Side-chain chemistry at a nanobody interface with Xaa-Pro aminopeptidase

The site considered here, on Xaa-Pro aminopeptidase from Pirellulaceae, poses a mixed chemical problem. Acidic and basic side chains lie among loops bearing aromatic and aliphatic groups, so a binder must cover nonpolar surface while compensating any charges it removes from water. All structures and binding effects described below are computed, and none has been measured.

Target sequence: MNDHRHVQAIAKSVLEDLAATIQPADTERTIAKRCVDRLHDAGITQTWYYDCPAYVLLGSRSCLSISGRDYVPADEVVGETNVVTVDLSPLYQEAWGDCARSFYVEEGNASLMPTRAEFVRGDQLLRKLHVFACERVHTEMTFEELHSLLAEAVVTHQFESIDFLGNFGHSIEKCLTDRKYIEAGNASRLSDVPYFTIEPHIRELGGNWGYKWEEIYTFGTDGRIHAI

Starting nanobody (VHH) sequence: QVQLQESGGGLVQPGGSLTLSCAASGYTGDIRYMGWFRQAPGKENEGVAAIKVDTGIQTYADSVKGRFTISRDNAKDTVYLRMNSLKPEDTAIYYCASQDGPARRSNDFDYWGQGTQVTVSS

Predicted structure:
């Protein structure tokens, strides 16, 4: 297993196991520490993303879009009803892991499978955006074409992107300064990079919750993208 | 080296208006974004507004949409933040910033001004 798949599998496992541990008394601080401790238990002690191996947003901050350079976890509690978003940035050797999930807290219980109508709408659109990307991306598609595709889908479903600069992801590199973004004006082809993220952070128009789902994709021999 | 200097801060009553300006000097040929950030006491530095230099595309934080407008004078290498309908919650030090070259996500900016204080108080 190459290092990219290895580190990403660890990060995804940490996120998959996290839901069962989230308690109403948890905060961004306690959840972030738990994620770091679990990454350490799996042998991952470094991050590629400043000093922010775990980026957690919940409650009044679920729609916040700030750099990991500036992020400080807050002490607002999860409580009974919440959307908890966790974004992990582990480094293994020179390989970046990069994945995020929103967890839905209903009656104090966290899950990846919501039942409240507003949460279901957010979760369904996130999943639809990833499926839609997998259906439409081909080897000649550019970063800006993917941006346009995703941006249109978000607006069509009465949501908005809440990423501050409006991008939907970036290439996986060895240096932060080499990243290419899914943004307007980037005419580079997606197939020119070995790995890239798709990471919509969205909010329903008139709503208060931010929803995020991040995957790393690569092109397969079939000319289509697949999550790693 | 790009140097950024803010001006236009001050004390204003709720509902009032201010316009901040930011003069850039030095090398500006490769700037991707110019923007405004703010930091209130005890809070994180947050993005307020940004403008993509090559396209003119503007972005705004939710808390300021409809109230603030970013603009840029290409001839003078100056960016402005027009702030209307100001609220006590807008009280902060406002920083001008520029992003050159590759950036990761929102608000990874490379050059920063020294800041200008905006205080919204009756």
């Amino acid at each position: 297993m190459n290092d990219h798949r290895h580190v990403q599998a660890i990060a995804k496992s940490v996120l998959e196991d996290l839901a069962a541990t989230i308690q109403p008394a948890d905060t961004e601080r306690t959840i972030a520490k738990r994620c770091v401790d679990r990454l350490h238990d799996a042998g991952i002690t470094q991050t590629w993303y400043y000093d922010c191996p775990a980026y957690v947003l919940l409650g009044s901050r679920s729609c916040l879009s700030i750099s990991g350079r500036d992020y400080v976890p807050a002490d607002e509690v999860v409580g009974e009803t919440n959307v908890v978003t966790v974004d992990l940035s582990p480094l293994y050797q020179e390989a970046w892991g990069d994945c995020a999930r929103s967890f839905y807290v209903e009656e104090g219980n966290a899950s990846l499978m919501p039942t409240r109508a507003e949460f279901v709408r957010g979760d369904q659109l996130l999943r639809k955006l990833h499926v839609f990307a997998c259906e439409r991306v081909h080897t000649e598609m550019t970063f800006e074409e993917l941006h346009s595709l995703l941006a249109e889908a978000v607006v069509t479903h009465q949501f908005e992107s809440i990423d501050f600069l409006g991008n939907f992801g970036h290439s996986i590199e060895k240096c932060l300064t080499d990243r290419k973004y899914i943004e307007a004006g980037n005419a580079s082809r997606l197939s020119d990079v070995p790995y890239f993220t798709i990471e919509p952070h969205i909010r329903e128009l008139g709503g208060n919750w931010g929803y995020k789902w991040e995957e790393i994709y690569t092109f397969g021999t079939d000319g289509r993208i697949h999550a790693i | 080296q790009v140097q950024l200097q803010e001006s236009g801060g001050g004390l204003v009553q709720p509902g009032g208006s201010l316009t901040l300006s930011c003069a850039a000097s030095g090398y500006t040929g490769d700037i991707r974004y110019m923007g405004w950030f703010r930091q209130a006491p005890g809070k994180e530095n947050e993005g307020v507004a940004a403008i993509k230099v090559d396209t003119g595309i503007q972005t705004y934080a939710d808390s300021v949409k409809g109230r603030f407008t970013i603009s840029r004078d290409n001839a003078k290498d100056t960016v402005y933040l027009r702030m209307n309908s100001l609220k006590p919650e807008d009280t902060a030090i406002y920083y001008c910033a520029s992003q050159d070259g590759p950036a990761r996500r929102s608000n990874d900016f490379d050059y920063w001004g020294q800041g200008t204080q905006v205080t919204v108080s009756s």

Residues are numbered sequentially along each chain, without an antibody numbering scheme. The starting binder engages the target chiefly through CDR3, with support from CDR1, CDR2 and the framework. It is the first current lead, the design from which a trial is made and against which it is judged.

Trial 1. Arg105Gln/Phe109Tyr, in CDR3, is predicted to weaken binding greatly. In the current lead, Arg105 forms salt bridges with target Asp87, Asp98 and Glu214, while Phe109 rests on target Leu165 and hydrogen-bonds through its backbone to target Arg69. The variant cannot be placed reliably. Removing a cation from an acidic cluster is a plausible cause, although the added hydroxyl at 109 may contribute.

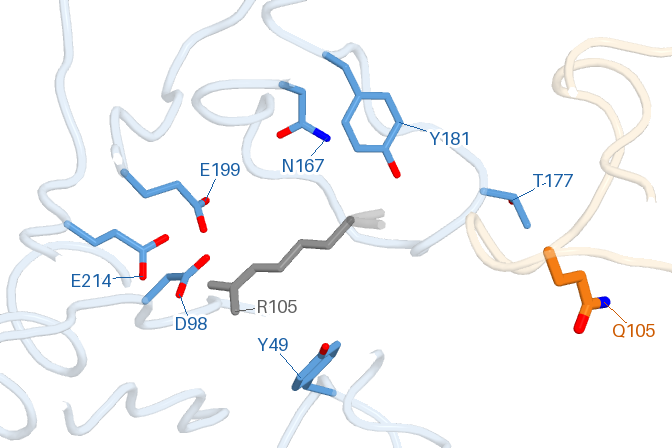
Arg105Gln overlaid on the earlier pose near target Asp98, Glu199 and Glu214, with the old side chain gray, the new one orange and target residues blue. These views use one predicted model apiece and draw its polar contacts as dashes; only those that persist from model to model count as bonds in the text.

Trial 2. Ala103Tyr/Arg104Tyr leaves predicted binding about the same. Both original CDR3 residues contact target Tyr181, and Arg104 also lies against target Arg179. Tyr103 finds no consistent partner, whereas Tyr104 meets target Glu183, Gly185 and Asn186, hydrogen-bonding to the backbone of the latter two. Gains appear to offset losses, and the pair is not retained.

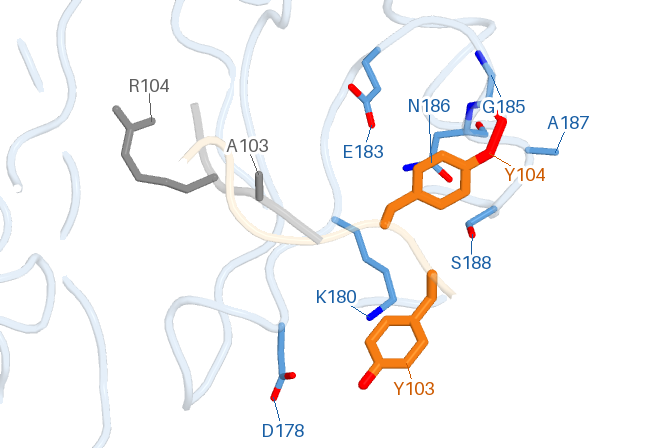
Ala103Tyr/Arg104Tyr near target Glu183, Gly185 and Asn186, with the old binder overlaid on the new pose.

Trial 3. Ile57Phe/Pro102Ile is expected neither to help nor to hurt. In CDR2, position 57 trades a glancing contact with target Ala184 for one with Leu165, while in CDR3, Ile102 loses the proline's packing against target Thr177. Neither original contact seems to contribute much, and the current lead stands.

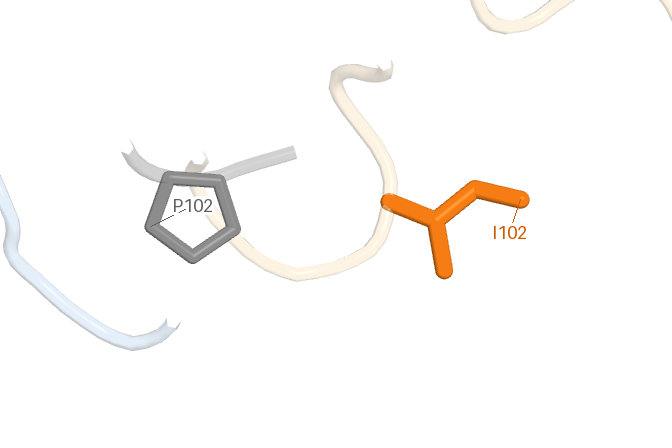
Pro102Ile, with the old binder overlaid on the new pose and no target residue near enough to draw.

Trial 4. Lys52Trp/Pro102Leu/Arg104Tyr gives a far poorer predicted binder. Lys52, in CDR2, originally grazes target Glu183 and Ala184, and the variant has no dependable pose from which to read new contacts. Since Tyr104 and an aliphatic residue at 102 are tolerated in earlier trials, suspicion falls on the bulky tryptophan, though the combination could be responsible.

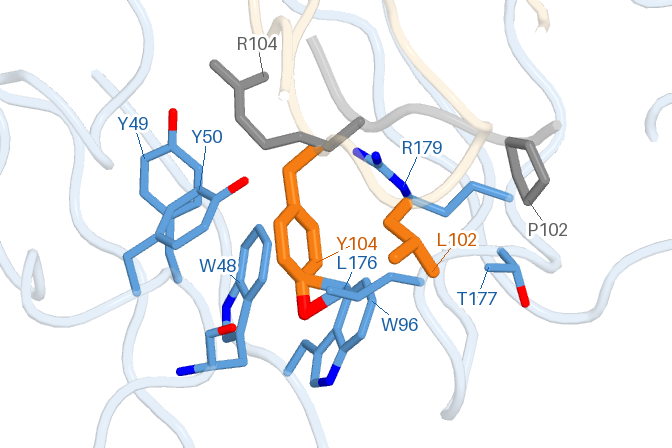
Pro102Leu/Arg104Tyr with target Trp48, Tyr49, Tyr50, Trp96 and Thr177.

Trial 5. Arg32His/Arg104Gln is predicted to strengthen binding, and becomes the current lead. His32, in CDR1, gives up a salt bridge to target Glu183. Gln104 leaves target Arg179 for Lys180 and Asn186, hydrogen-bonding to the latter and keeping a backbone bond to Tyr181. Binder Arg105 also gains a hydrogen bond to the backbone of target Thr177. These polar contacts may outweigh the lost ion pair.

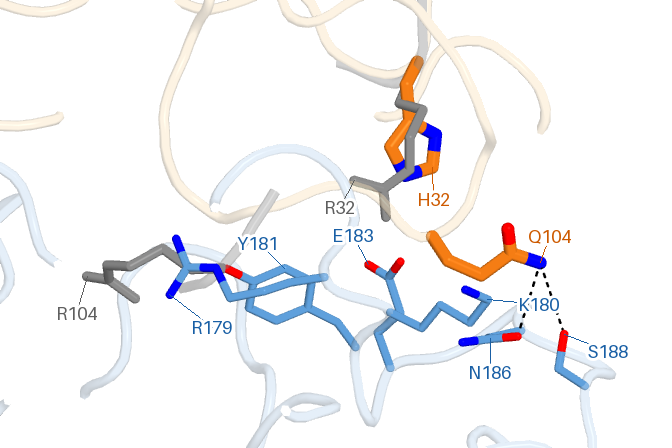
Arg32His/Arg104Gln near target Lys180, Tyr181, Glu183 and Asn186, with the old binder overlaid on the new pose.

Trial 6. With Ala103Asp/Phe109Ser, predicted binding is weaker. Position 103 has no persistent contact before or after, but Ser109 loses both the packing on target Leu165 and the backbone bond to Arg69. The pose shifts, and binder Thr59 no longer packs against target Phe164. Serine is probably too small and polar for this hydrophobic patch, although the new charge at 103 may also matter.

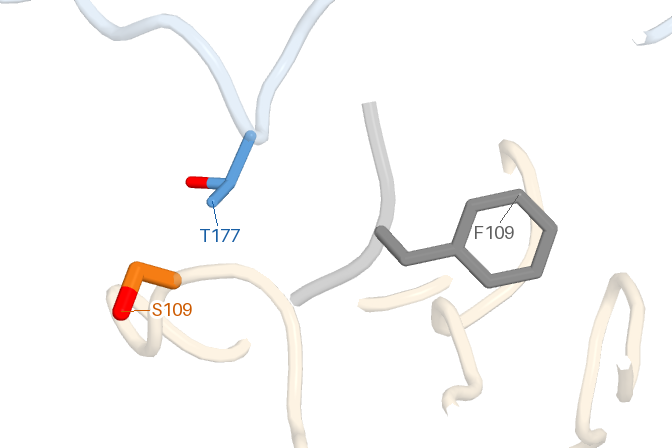
Phe109Ser and target Thr177, with the old binder overlaid on the new pose.

Trial 7. Arg105Glu/Ser106Leu is predicted to destabilize the complex. Position 105 exchanges packing and a hydrogen bond at target Thr177 for similar contacts at Tyr49, and position 106 moves from target Tyr181 to Phe164. Binder Thr59 and Gln104 lose their packing on target Phe164 and Asn186, respectively. Those losses, together with a charge reversal in a site rich in carboxylates, may explain the decline.

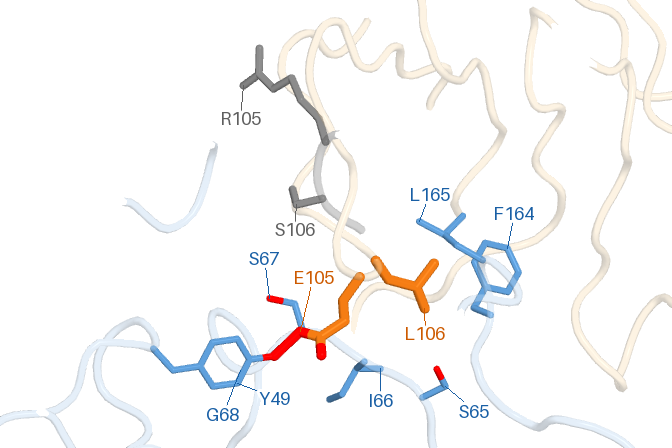
Arg105Glu/Ser106Leu near target Tyr49, Phe164 and Leu165, with the old binder overlaid on the new pose.

Trial 8. His32Arg/Gly101Lys/Gln104Phe yields a better predicted binder, and all three mutations are carried forward. Arg32 recovers its salt bridge to target Glu183 and leans on Tyr181, while Lys101, like the glycine, has no lasting contact. Phe104 leaves the glutamine's polar partners for target Trp48, Tyr49, Tyr50, Trp96 and Leu176, a cluster well suited to an aromatic ring. Binder Ala103 gains a backbone bond to target Tyr181, and Arg105 turns from target Thr177 to Tyr49 and Asp87. The benefit may arise from this whole rearrangement.

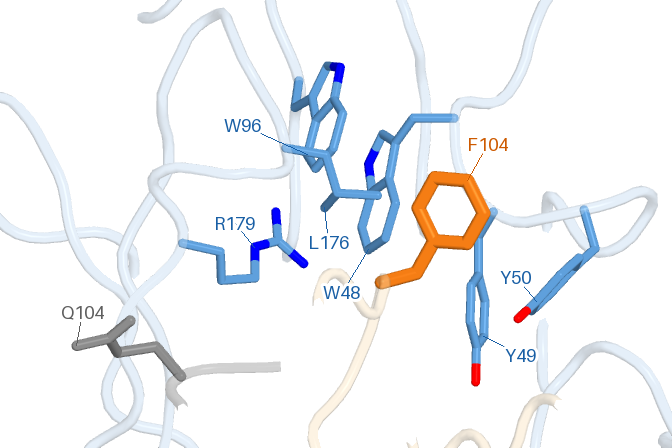
Gln104Phe among target Trp48, Tyr49, Tyr50, Trp96 and Leu176, with the old binder overlaid on the new pose.

Trial 9. Arg32Phe/Arg105Thr/Asn107His is expected to hurt binding severely. Phe32 loses target Tyr181 and Glu183. Thr105 forfeits salt bridges to target Asp87, Asp98 and Glu199, making only a backbone hydrogen bond with Arg179. In a shifted pose, His107 replaces the asparagine's faint contacts with firmer ones to target Leu165, Tyr181 and Glu183, but these apparently cannot repay the lost ion pairs.

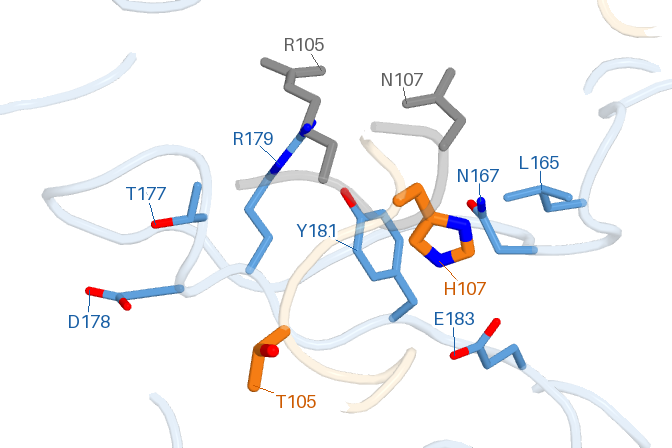
Arg105Thr/Asn107His near target Leu165, Arg179, Tyr181 and Glu183, with the old binder overlaid on the new pose.

Trial 10. Ile57Ala/Asn107Phe/Asp110Trp makes predicted binding much weaker. In the current lead, Ile57 and Asn107 only brush the target, and Asp110 has no stable contact with it. No reliable pose emerges for the variant, so the contacts neither explain the loss nor single out a mutation.

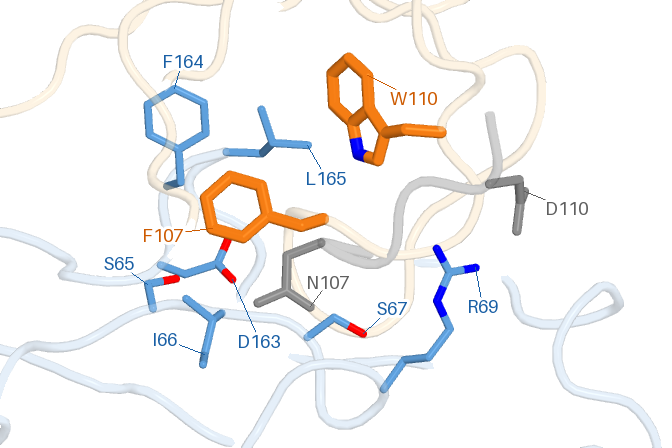
Asn107Phe/Asp110Trp with target Ser65, Ile66, Ser67, Arg69 and Leu165.

Trial 11. Asp100Gly/Phe104Arg has little effect on predicted binding, and is not adopted. Neither residue at 100 engages the target consistently. Arg104 keeps target Tyr49, Tyr50 and the backbone bond to Arg179, but loses Trp48, Trp96 and Leu176. Meanwhile, binder Arg105 reaches target Trp48, and Asp108 hydrogen-bonds to target Tyr49. These gains, and the ability of arginine to lie against aromatic rings, may compensate.

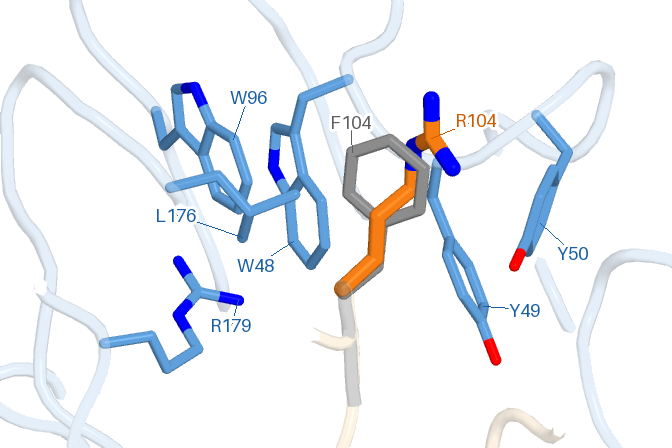
Phe104Arg with target Trp48, Tyr49, Tyr50, Trp96, Leu176 and Arg179.

Trial 12. Arg105Ser/Ser106Tyr is predicted to destabilize the complex markedly. Ser105 abandons the acidic cluster and merely skims target Leu176, while Tyr106 loses the serine's contacts with target Asn167 and Tyr181. Neighbouring Phe104 also parts from target Trp48 and Tyr49, suggesting that the original pair helps seat the surrounding loop.

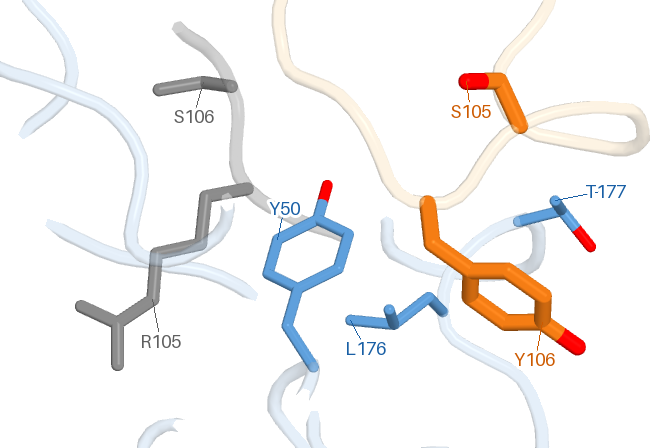
Arg105Ser/Ser106Tyr near target Tyr50, Leu176 and Thr177, with the old binder overlaid on the new pose.

Trial 13. Pro102Ser/Asn107Phe is expected to help, and becomes the current lead. Ser102 loosens the contact with target Thr177, while Phe107 packs along target Ser65, Ile66 and Ser67, which the asparagine only grazes. The larger ring plausibly fills spare room. Binder Lys52 gains a salt bridge to target Glu183, and Asp108 switches from target Tyr50 to Tyr49. The result also suggests that Phe107 alone does not account for trial 10.

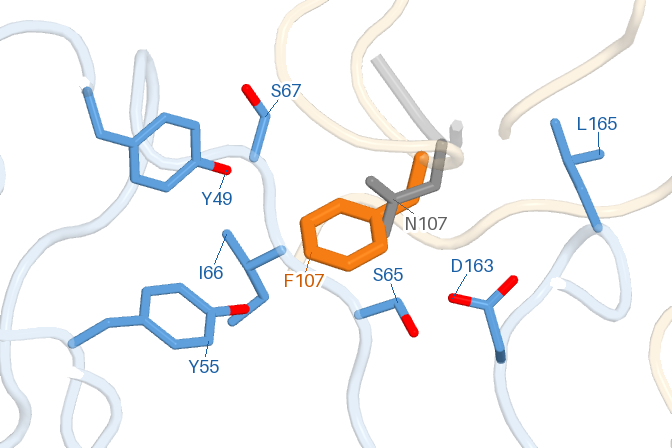
Asn107Phe with target Tyr49, Ser65, Ile66, Ser67 and Leu165.

Trial 14. Ser106Gln/Phe109Asn produces a much poorer predicted binder. In the current lead, Ser106 hydrogen-bonds to target Asp163 and sits against Asn167, while Phe109 covers target Leu165. The variant's placement is too uncertain to assign contacts. Glutamine may crowd the serine's position, and asparagine is probably a poor substitute for a hydrophobic ring.

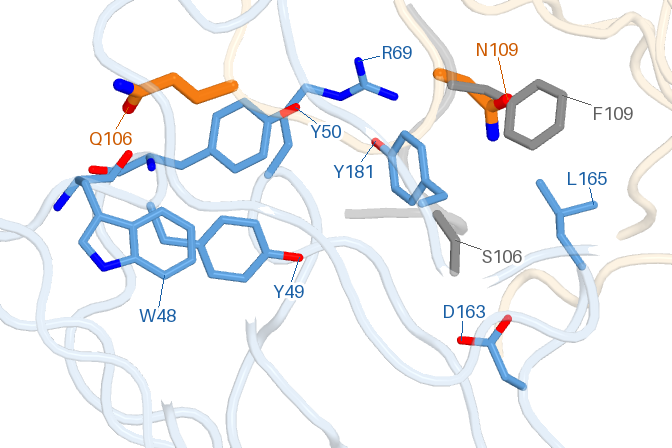
Ser106Gln/Phe109Asn overlaid on the earlier pose near target Arg69, Asp163 and Leu165.

The best design overall is that of trial 13, which differs from the start by Gly101Lys/Pro102Ser/Arg104Phe/Asn107Phe. Its predicted binding is far stronger than that of the starting nanobody, although confidence in the modelled interface is moderate.

Final sequence: QVQLQESGGGLVQPGGSLTLSCAASGYTGDIRYMGWFRQAPGKENEGVAAIKVDTGIQTYADSVKGRFTISRDNAKDTVYLRMNSLKPEDTAIYYCASQDKSAFRSFDFDYWGQGTQVTVSS

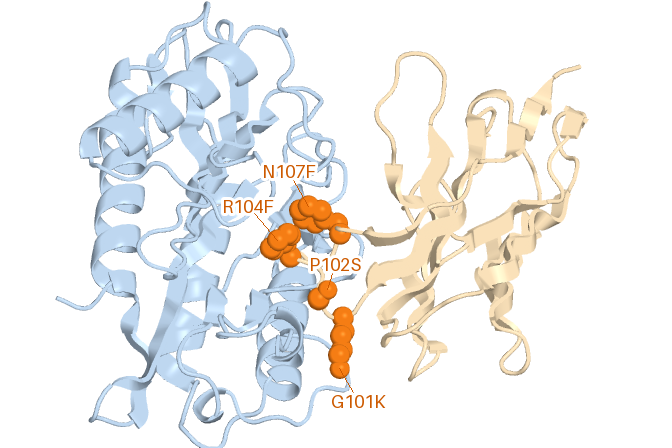
The final complex, with the target pale blue, the binder pale orange and side chains that differ from the start as orange spheres.

The predictions favor a CDR3 that combines charge pairing with aromatic packing, although every trial changes several residues and individual roles remain inferences. The preferred binder has arginine at 105 for target Asp87 and Asp98, a small polar residue at 106, and phenylalanines at 107 and 109 for the target's Ser65 to Ser67 loop and Leu165, respectively. Phenylalanine at 104 suits the aromatic cluster around target Tyr49, though arginine does about as well alongside Gly100. Outside CDR3, binder Arg32 and Lys52 pair with target Glu183, while Phe37, Ala50 and Thr59 pack around target Phe164. Binder positions 102 to 104 appear comparatively tolerant. The predictions disfavor every tested combination that replaces Arg105, enlarges Ser106 or makes Phe109 more polar, and, on thinner evidence, those placing tryptophan at 52 or 110.